# Designing a minibinder against an Alcaligenaceae nitrate reductase

The target, nitrate reductase or one domain of it: MAGESNHGKSYQHLRVAMRIASLLVRTGNMIEAEQAVSAIPGVEIHARDEKSGTLLVTVEDGEGYAVADSLSAISLAKPVLCATLIYEHTEELPEPMGA

The starting minibinder, 94 residues long: NRRLLKFIAIAMAVFYIFPEGDEKLFEKSLESLGKLWAEIYKENKELAKELLKIIHEFLYEFRKKRGKLSEEKFEELWKNIEKEFEKQVKKVLQ

Predicted starting complex, target first:
């Protein structure tokens, strides 16, 4: 079994995949929400609208973290009322090594 | 090519926001997309020009098609837009 992902960074490097998602995050407290989601690995805030309480964020994989875990963390963060997944893509690359 | 994938992800978000009439969120999202576009432009001017044409075409067409759609038809449109956008971007990477 080639190792189901959902693990440490070693598996991601061996499979050489790039994963990204974009989401709209709704909140009643923009200051708390920005702090909470920015602390999650791989998350970047790209746009804010105070009036609607909405953040546009992207989530990328990286060393020691995966998009799926970061998405779960965003959804479970206390100031987050809901998170809408807009786009998700996984780009597989040729593996530089056999193992 | 994480920058290009991030560009695509933000572009899809811009397409999603545009027809909903949330003018402020759209403006800020477009600004973020523009910053990534500028970074791409510095590395590959021709690619950046082609991406801009694709973005413009999709914003124009998606706005026209989205306007009056039910939720069911929106989901169909969205899947098609996603597929076509990725296809056009891949062609430009040639």
């Amino acid at each position: 079994m080639a190792g189901e992902s959902n693990h440490g960074k070693s598996y991601q490097h061996l499979r050489v995949a790039m994963r990204i998602a974009s989401l709209l995050v709704r909140t009643g407290n923009m200051i708390e929400a920005e702090q909470a989601v920015s602390a999650i690995p791989g998350v970047e805030i790209h746009a804010r609208d105070e009036k609607s309480g909405t953040l546009l964020v992207t989530v990328e994989d990286g060393e020691g973290y995966a998009v799926a875990d970061s998405l779960s963390a965003i959804s479970l963060a206390k100031p987050v009322l809901c998170a809408t997944l807009i786009y998700e893509h996984t780009e597989e690359l040729p593996e530089p090594m056999g193992a | 090519n994480r920058r290009l994938l991030k560009f695509i992800a933000i572009a899809m978000a811009v397409f999603y926001i545009f027809p909903e009439g949330d003018e402020k969120l759209f403006e800020k999202s477009l600004e973020s997309l523009g910053k990534l576009w500028a970074e791409i432009y510095k590395e590959n001017k021709e690619l950046a020009k082609e991406l801009l044409k694709i973005i413009h075409e999709f914003l124009y067409e998606f706005r026209k098609k989205r306007g009056k759609l039910s939720e069911e038809k929106f989901e169909e449109l969205w899947k098609n837009i996603e597929k076509e956008f990725e296809k056009q971007v891949k062609k430009v990477l040639q």

The site is a face of the target's β-sheet. Nonpolar Met18, Ile20, Leu24, Leu56 and Ile86 share it with His46 and Tyr87, and it is bordered by acidic Glu44, Asp49, Glu60 and Asp61. The binder lays helix 1 across this face, with support from helices 2 and 4.

All structures and binding effects here are computed estimates, untested by experiment. Each variant is made from and compared with the current lead, initially the starting design. Substitutions are always in the binder.

## Leucine 5 to arginine, alanine 13 to glycine, isoleucine 17 to leucine

Along helix 1, Leu5, Ala13 and Ile17 rest on target Met18, Leu56 and Leu24, respectively. The triple variant is predicted to bind far less avidly than the starting design and is dropped. Arg5 hydrogen-bonds to target His89, Gly13 only grazes the sheet, and Leu17 retains its partner. Glycine may cost both packing and helix stability, but the three effects cannot be separated.

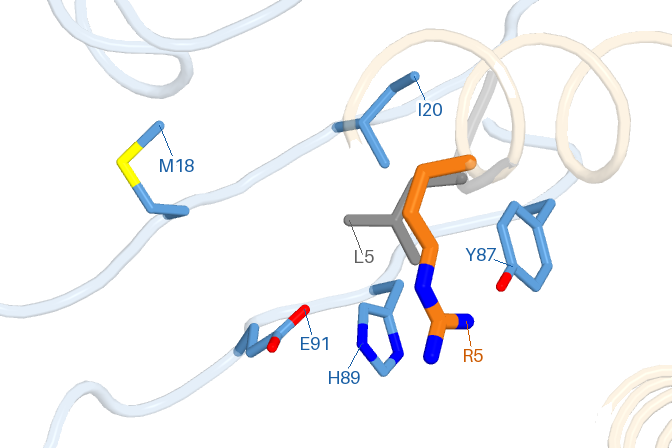
Leucine 5 (gray) to arginine (orange), with target Met18, Ile20 and His89 among the residues in blue. Dashes in these pictures mark polar contacts in a single prediction; the description keeps to bonds found in a majority of the models.

## Alanine 9 to methionine

Ala9 in helix 1 lies against target Ile20 and Tyr87, with a backbone hydrogen bond to target Ser22. For methionine, the model expects binding to fall, so alanine stays. Met9 also reaches target Ala21 and His89, but binder Arg2 loses its salt bridge to target Asp61. The added bulk may keep the helix from seating closely.

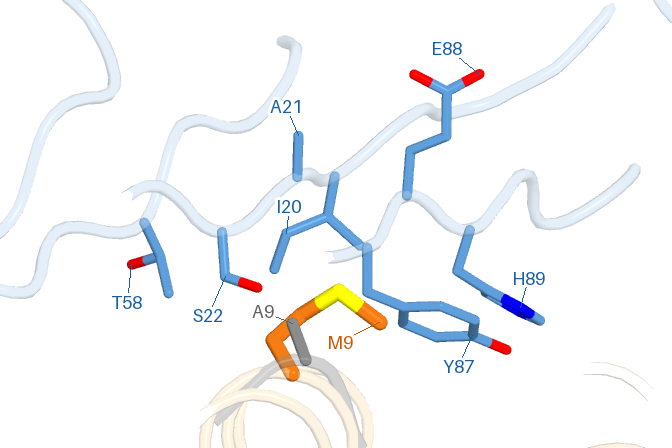
Alanine 9 to methionine, beside target Ile20, Ala21, Tyr87 and His89.

## Isoleucine 10 to asparagine

Ile10 in helix 1 contacts target His46 and Thr58. The asparagine variant is computed to bind much more weakly than the current lead and is rejected. No reliable bound arrangement emerges. A plausible cause is the cost of burying a polar amide in place of hydrocarbon.

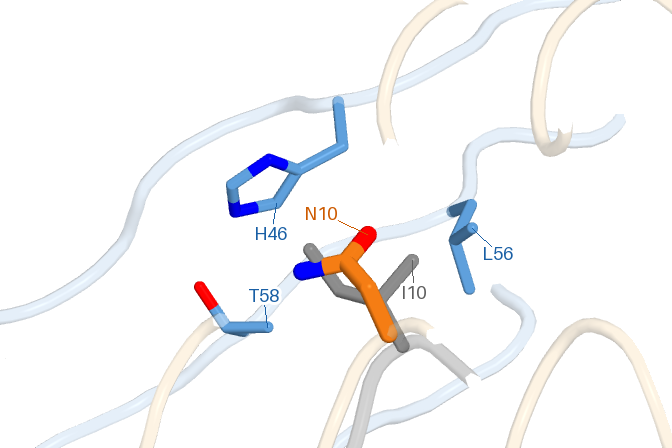
Isoleucine 10 to asparagine, with target His46, Leu56 and Thr58.

## Serine 29 to asparagine

Ser29 in helix 2 just brushes target Ala47 and Leu56. The asparagine variant is predicted to bind far less avidly, and serine is retained. The binder cannot be placed with confidence, so contacts offer no explanation, though there may be room here only for a small residue.

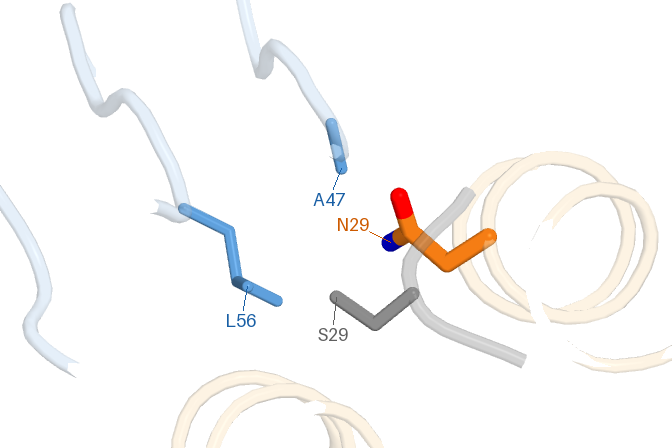
Serine 29 to asparagine, near target Ala47 and Leu56.

## Aspartate 22 to glutamate

Binder Asp22, in the loop after helix 1, sits near the like charge of target Asp49. For glutamate, the model expects binding to rise, and this variant becomes the current lead. The acids remain close, and binder Leu25 loses contact with target Ala47. The contacts do not explain the gain; perhaps the longer chain positions its charge more comfortably.

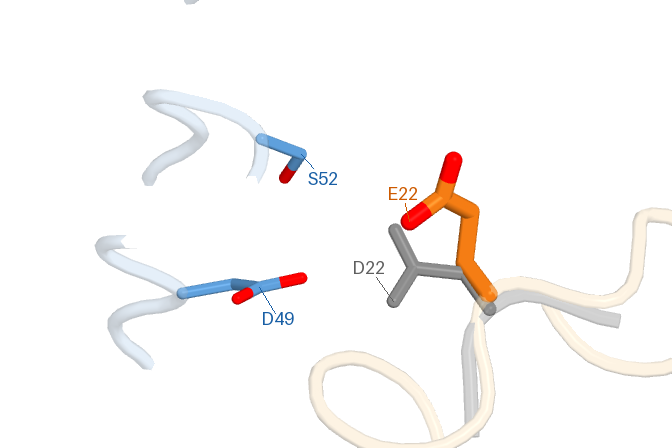
Aspartate 22 to glutamate, with target Asp49 and Ser52.

## Serine 29 to isoleucine

Ser29, marginally in contact with target Ala47 and Leu56, gives way to a branched hydrocarbon. This binder is computed to bind more weakly and is set aside. Ile29 settles against target Leu56, but binder Ser32 loses its hydrogen bond to target His46. With polar and nonpolar replacements both disfavored, size seems the likely problem.

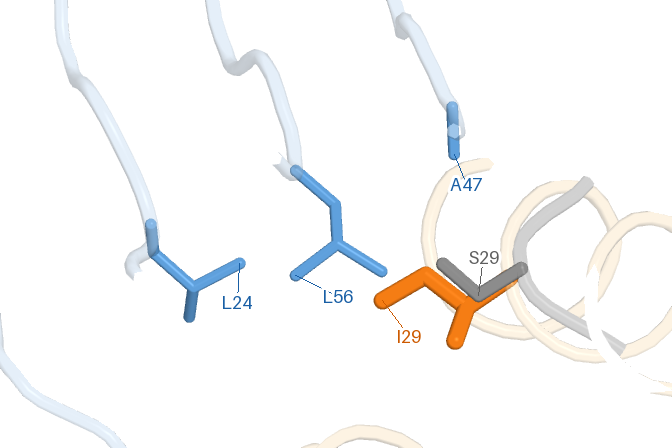
Serine 29 to isoleucine, with target Leu24, Ala47 and Leu56.

## Glutamate 22 to glycine

This substitution removes the loop side chain near target Asp49. The glycine variant is predicted to bind less avidly, so Glu22 stays. Gly22 makes no lasting contact with the target. Any relief from charge repulsion may be outweighed by a more flexible loop.

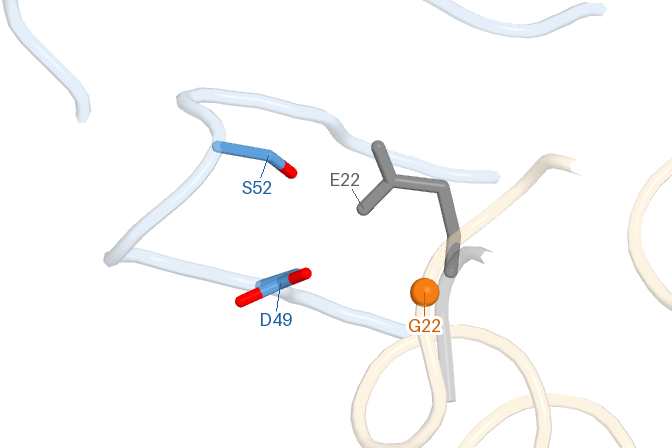
Glutamate 22 to glycine, with target Asp49 and Ser52.

## Lysine 24 to serine

Binder Lys24 in helix 2 leans on target Asp49. For serine, modeled binding rises, and the substitution is carried forward. Ser24 hydrogen-bonds to target Asp49 and touches target Lys51, while binder Glu22 gains contact with target Ser52. A short hydroxyl group probably suits this target loop because it engages the acid without bringing a positive charge near the lysine.

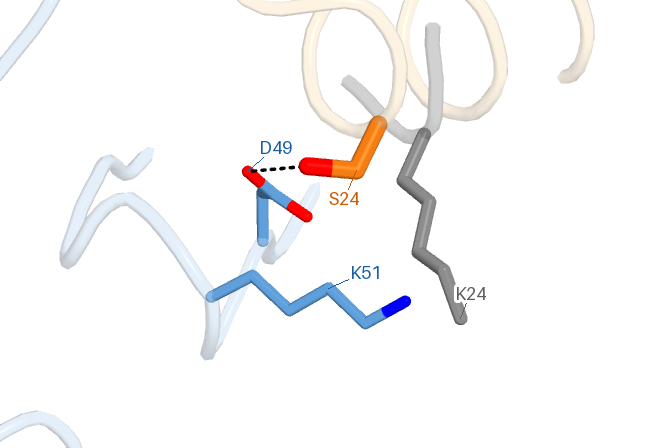
Lysine 24 to serine, beside target Asp49 and Lys51.

## Alanine 13 to tyrosine, serine 29 to alanine, glutamate 82 to glutamine

Ala13 rests on target Leu56, Ser29 skims target Ala47 and Leu56, and Glu82 in helix 4 meets target Tyr87. With all three replaced, predicted binding is much weaker, and none is kept. Tyr13 adds target Ile86 and the other two keep their partners, but binder Ile10 leaves target Leu56. The ring may wedge the surfaces apart, although its effect is not isolated.

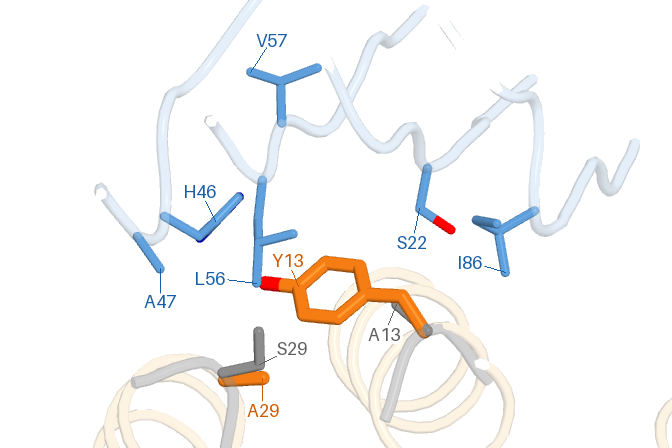
Alanine 13 to tyrosine and serine 29 to alanine, with target Ala47, Leu56 and Ile86.

## Lysine 45 to proline

Lys45 in helix 3 has no persistent partner on the target. The proline variant is expected to bind about as well as the current lead and is not adopted. Pro45 also stays clear of the interface. Proline often disrupts helices, but this position appears to tolerate it.

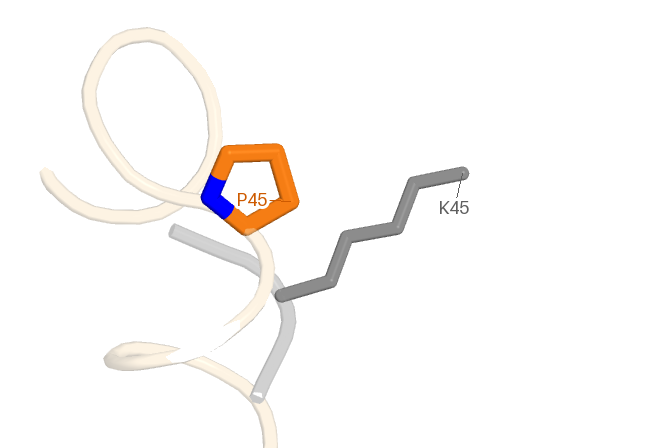
Lysine 45 to proline, with no target residue close enough to show.

## Asparagine 1 to serine

Asn1, at the binder's amino terminus, does not steadily engage the target. For serine, the model expects binding to rise, giving a new current lead. Ser1 is likewise unengaged, but binder Arg2 gains a hydrogen bond to the backbone of target Asp61, and binder Leu5 reaches target His89. Other contacts lapse; the benefit may come indirectly from how helix 1 begins.

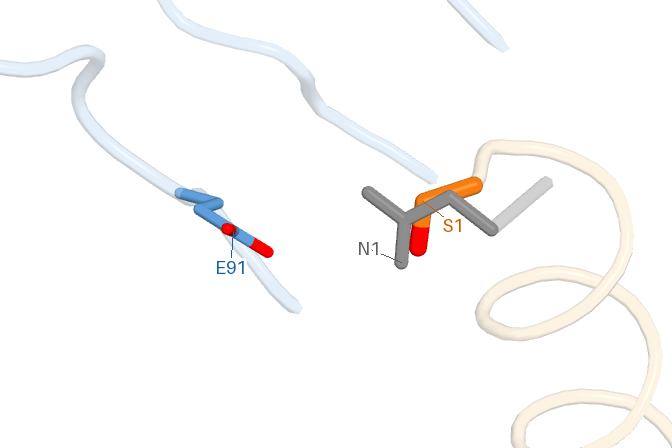
Asparagine 1 to serine, with target Glu91.

## Leucine 5 to methionine, alanine 9 to phenylalanine, lysine 28 to arginine

Leu5 touches target Met18 and His89, Ala9 meets target Ser22 and Tyr87, and Lys28 in helix 2 forms a salt bridge with target Asp49. The combined variant is computed to bind far more weakly and is discarded. Phe9 spreads across the sheet, Met5 makes little contact, and Arg28 lacks the salt bridge. The binder shifts, and its Arg2 loses target Met18 and Asp61. Crowding at position 9 would fit the earlier methionine result there, though any of the substitutions may contribute.

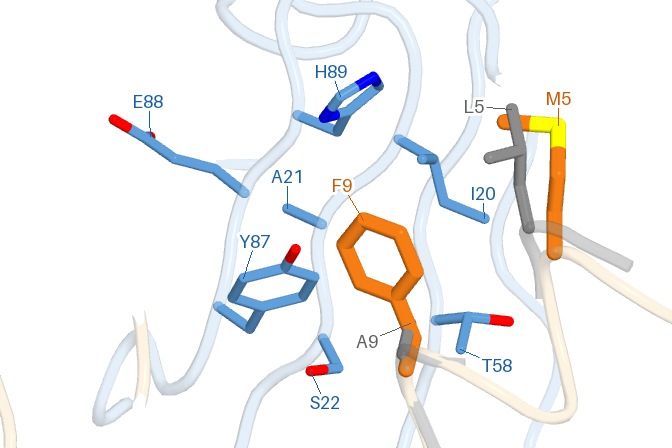
Alanine 9 to phenylalanine and leucine 5 to methionine, with target Ile20, Ser22, Tyr87 and His89.

## Glutamate 22 to glutamine

Binder Glu22 now lies against target Ser52. The glutamine variant is expected to bind about as well as the current lead, which stands. Gln22 keeps the same contact. Together with the aspartate and glycine results, this suggests that length matters more here than charge.

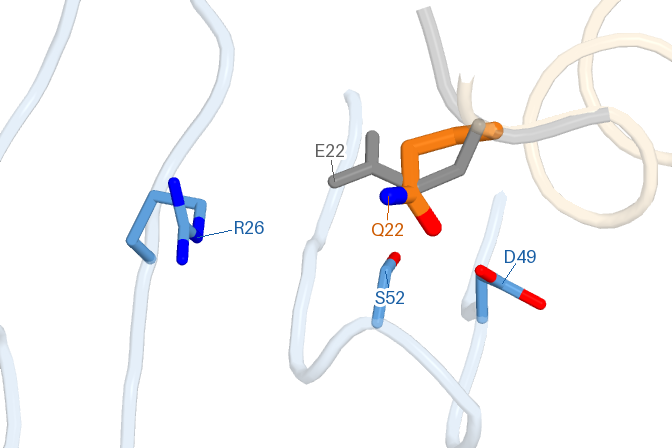
Glutamate 22 to glutamine, with target Arg26, Asp49 and Ser52.

## Lysine 6 to asparagine

Lys6 in helix 1 runs past target Ile20 and His46 to a salt bridge with target Glu44. For asparagine, the model expects binding to fall, so lysine remains. Asn6 scarcely reaches the sheet and forms no salt bridge, and binder Arg2 releases target Asp61. Lysine probably serves twice, with a nonpolar stem for packing and a charged tip for the acid.

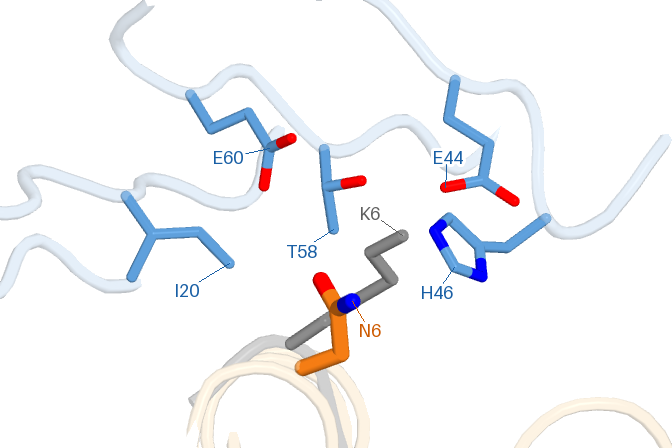
Lysine 6 to asparagine, with target Ile20, Glu44 and His46.

## Tyrosine 16 to glutamine

Tyr16 in helix 1 covers target Leu24 and Ile86. With glutamine, predicted binding is weaker, and the variant is dropped. Gln16 retains only the isoleucine contact. A broad aromatic ring likely covers this nonpolar patch better than a flexible amide does.

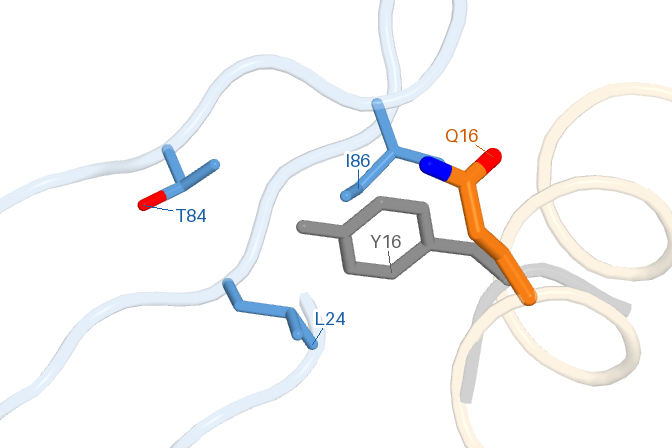
Tyrosine 16 to glutamine, with target Leu24, Thr84 and Ile86.

## Leucine 25 to tyrosine

Leu25 in helix 2 nestles among target Leu24, Thr54 and Asp49, making a backbone hydrogen bond with the last. The tyrosine variant is predicted to bind far less avidly and is rejected. Tyr25 touches more of the target, but that hydrogen bond disappears, as do the hydrogen bond from binder Ser24 and the packing of binder Lys28 against the same aspartate. The ring seems to gain surface at the expense of a polar network.

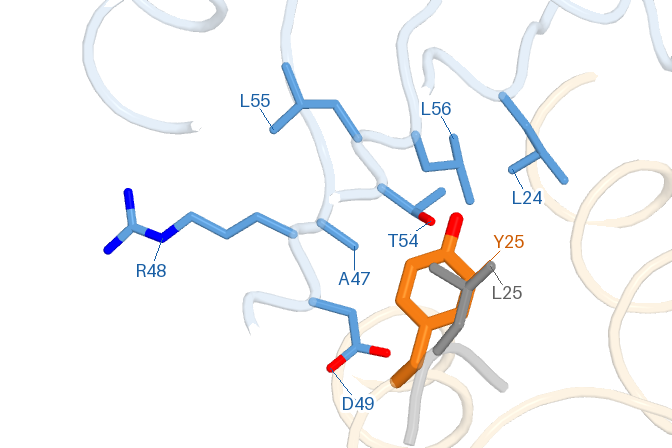
Leucine 25 to tyrosine, with target Leu24, Asp49, Thr54 and Leu56.

## Serine 24 to glutamate

Binder Ser24 hydrogen-bonds to target Asp49 and contacts target Lys51. For glutamate, modeled binding falls, and serine stays. Glu24 loses both interactions and places its negative charge near the aspartate, probably trading a hydrogen bond for repulsion.

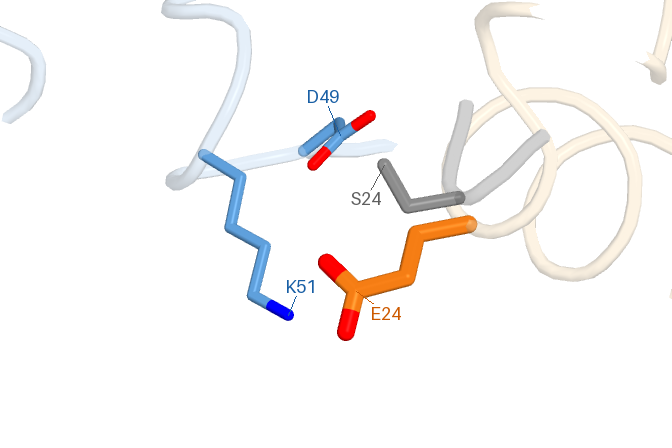
Serine 24 to glutamate, beside target Asp49 and Lys51.

## Serine 32 to alanine, phenylalanine 58 to lysine, arginine 66 to asparagine

Ser32 in helix 2 touches target His46 and hydrogen-bonds to its backbone. Binder Phe58 in helix 3 grazes target Tyr87, while Arg66, in a binder loop, has no regular target contact. This variant is computed to bind more strongly, and all three substitutions are adopted. Ala32 keeps the packing without the hydrogen bond, and the other two remain peripheral. Alanine's preference for helices may help, but the contacts do not explain the gain, and no single substitution can be credited.

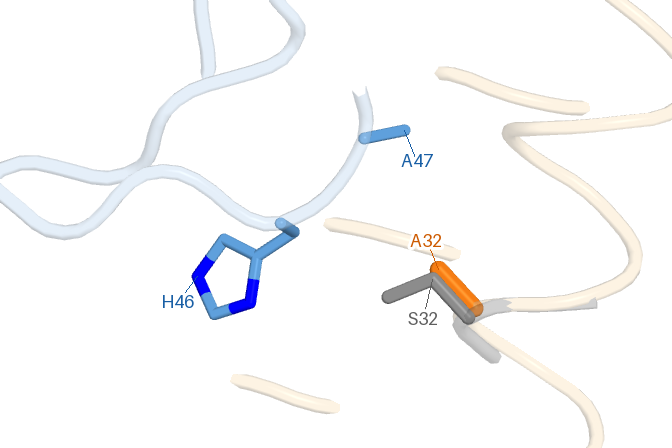
Serine 32 to alanine, with target His46 and Ala47.

## Leucine 5 to serine

Leu5 now contacts target Met18, His89 and Glu91. The serine variant is expected to bind about as well as the current lead, and leucine is retained. Binder Ser5 and Ser1 both hydrogen-bond to target Glu91, while binder Arg2 loses its salt bridge to target Asp61. The new polar interactions may roughly repay what is lost.

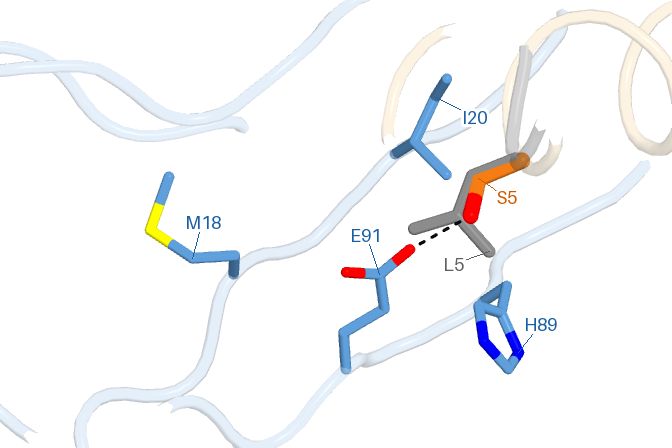
Leucine 5 to serine, with target Met18, Ile20, His89 and Glu91.

## The final design and what the target asks of a binder

The best design overall: SRRLLKFIAIAMAVFYIFPEGEESLFEKSLEALGKLWAEIYKENKELAKELLKIIHEKLYEFRKKNGKLSEEKFEELWKNIEKEFEKQVKKVLQ

It carries Ser1, Glu22, Ser24, Ala32, Lys58 and Asn66. Its interface is modeled with confidence, and its predicted binding is far better than that of the starting design.

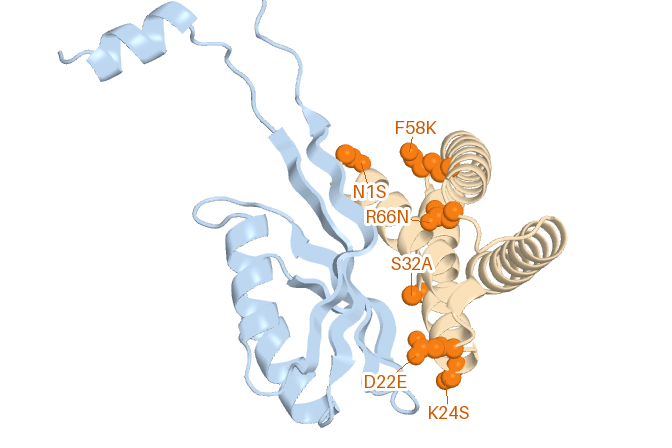
The final complex, with the target pale blue, the binder pale orange and side chains that differ from the start as orange spheres.

The predictions favor a helix lying close against the sheet, with alanine at binder positions 9 and 13 and larger hydrophobic residues around them, notably Ile10 and Tyr16. Binder Ile8, Met12 and Ile17 complete this face, though none is varied alone. Long, positive side chains at positions 2 and 6 complement target Glu44, Glu60 and Asp61, while position 5 accepts either leucine or serine.

Around target Asp49, the favored binder has a small hydrogen-bond donor at 24 and leucine at 25, with Lys28 supplying a salt bridge. Position 22 prefers a longer polar side chain. Its glutamate pairs with target Arg26 in the final model, although glutamine does about as well in an earlier lead. Small residues suit positions 29 and 32, with less direct evidence for 32.

The predictions argue against bulk at binder positions 9, 25 and 29, amide side chains at 6, 10 and 16, glycine at 22 and glutamate at 24. Glycine and tyrosine at 13 are suspect, but appear only in combined substitutions. On this surface, a larger side chain often touches more of the target yet lowers predicted binding, so the models favor a close fit that preserves the neighboring polar interactions.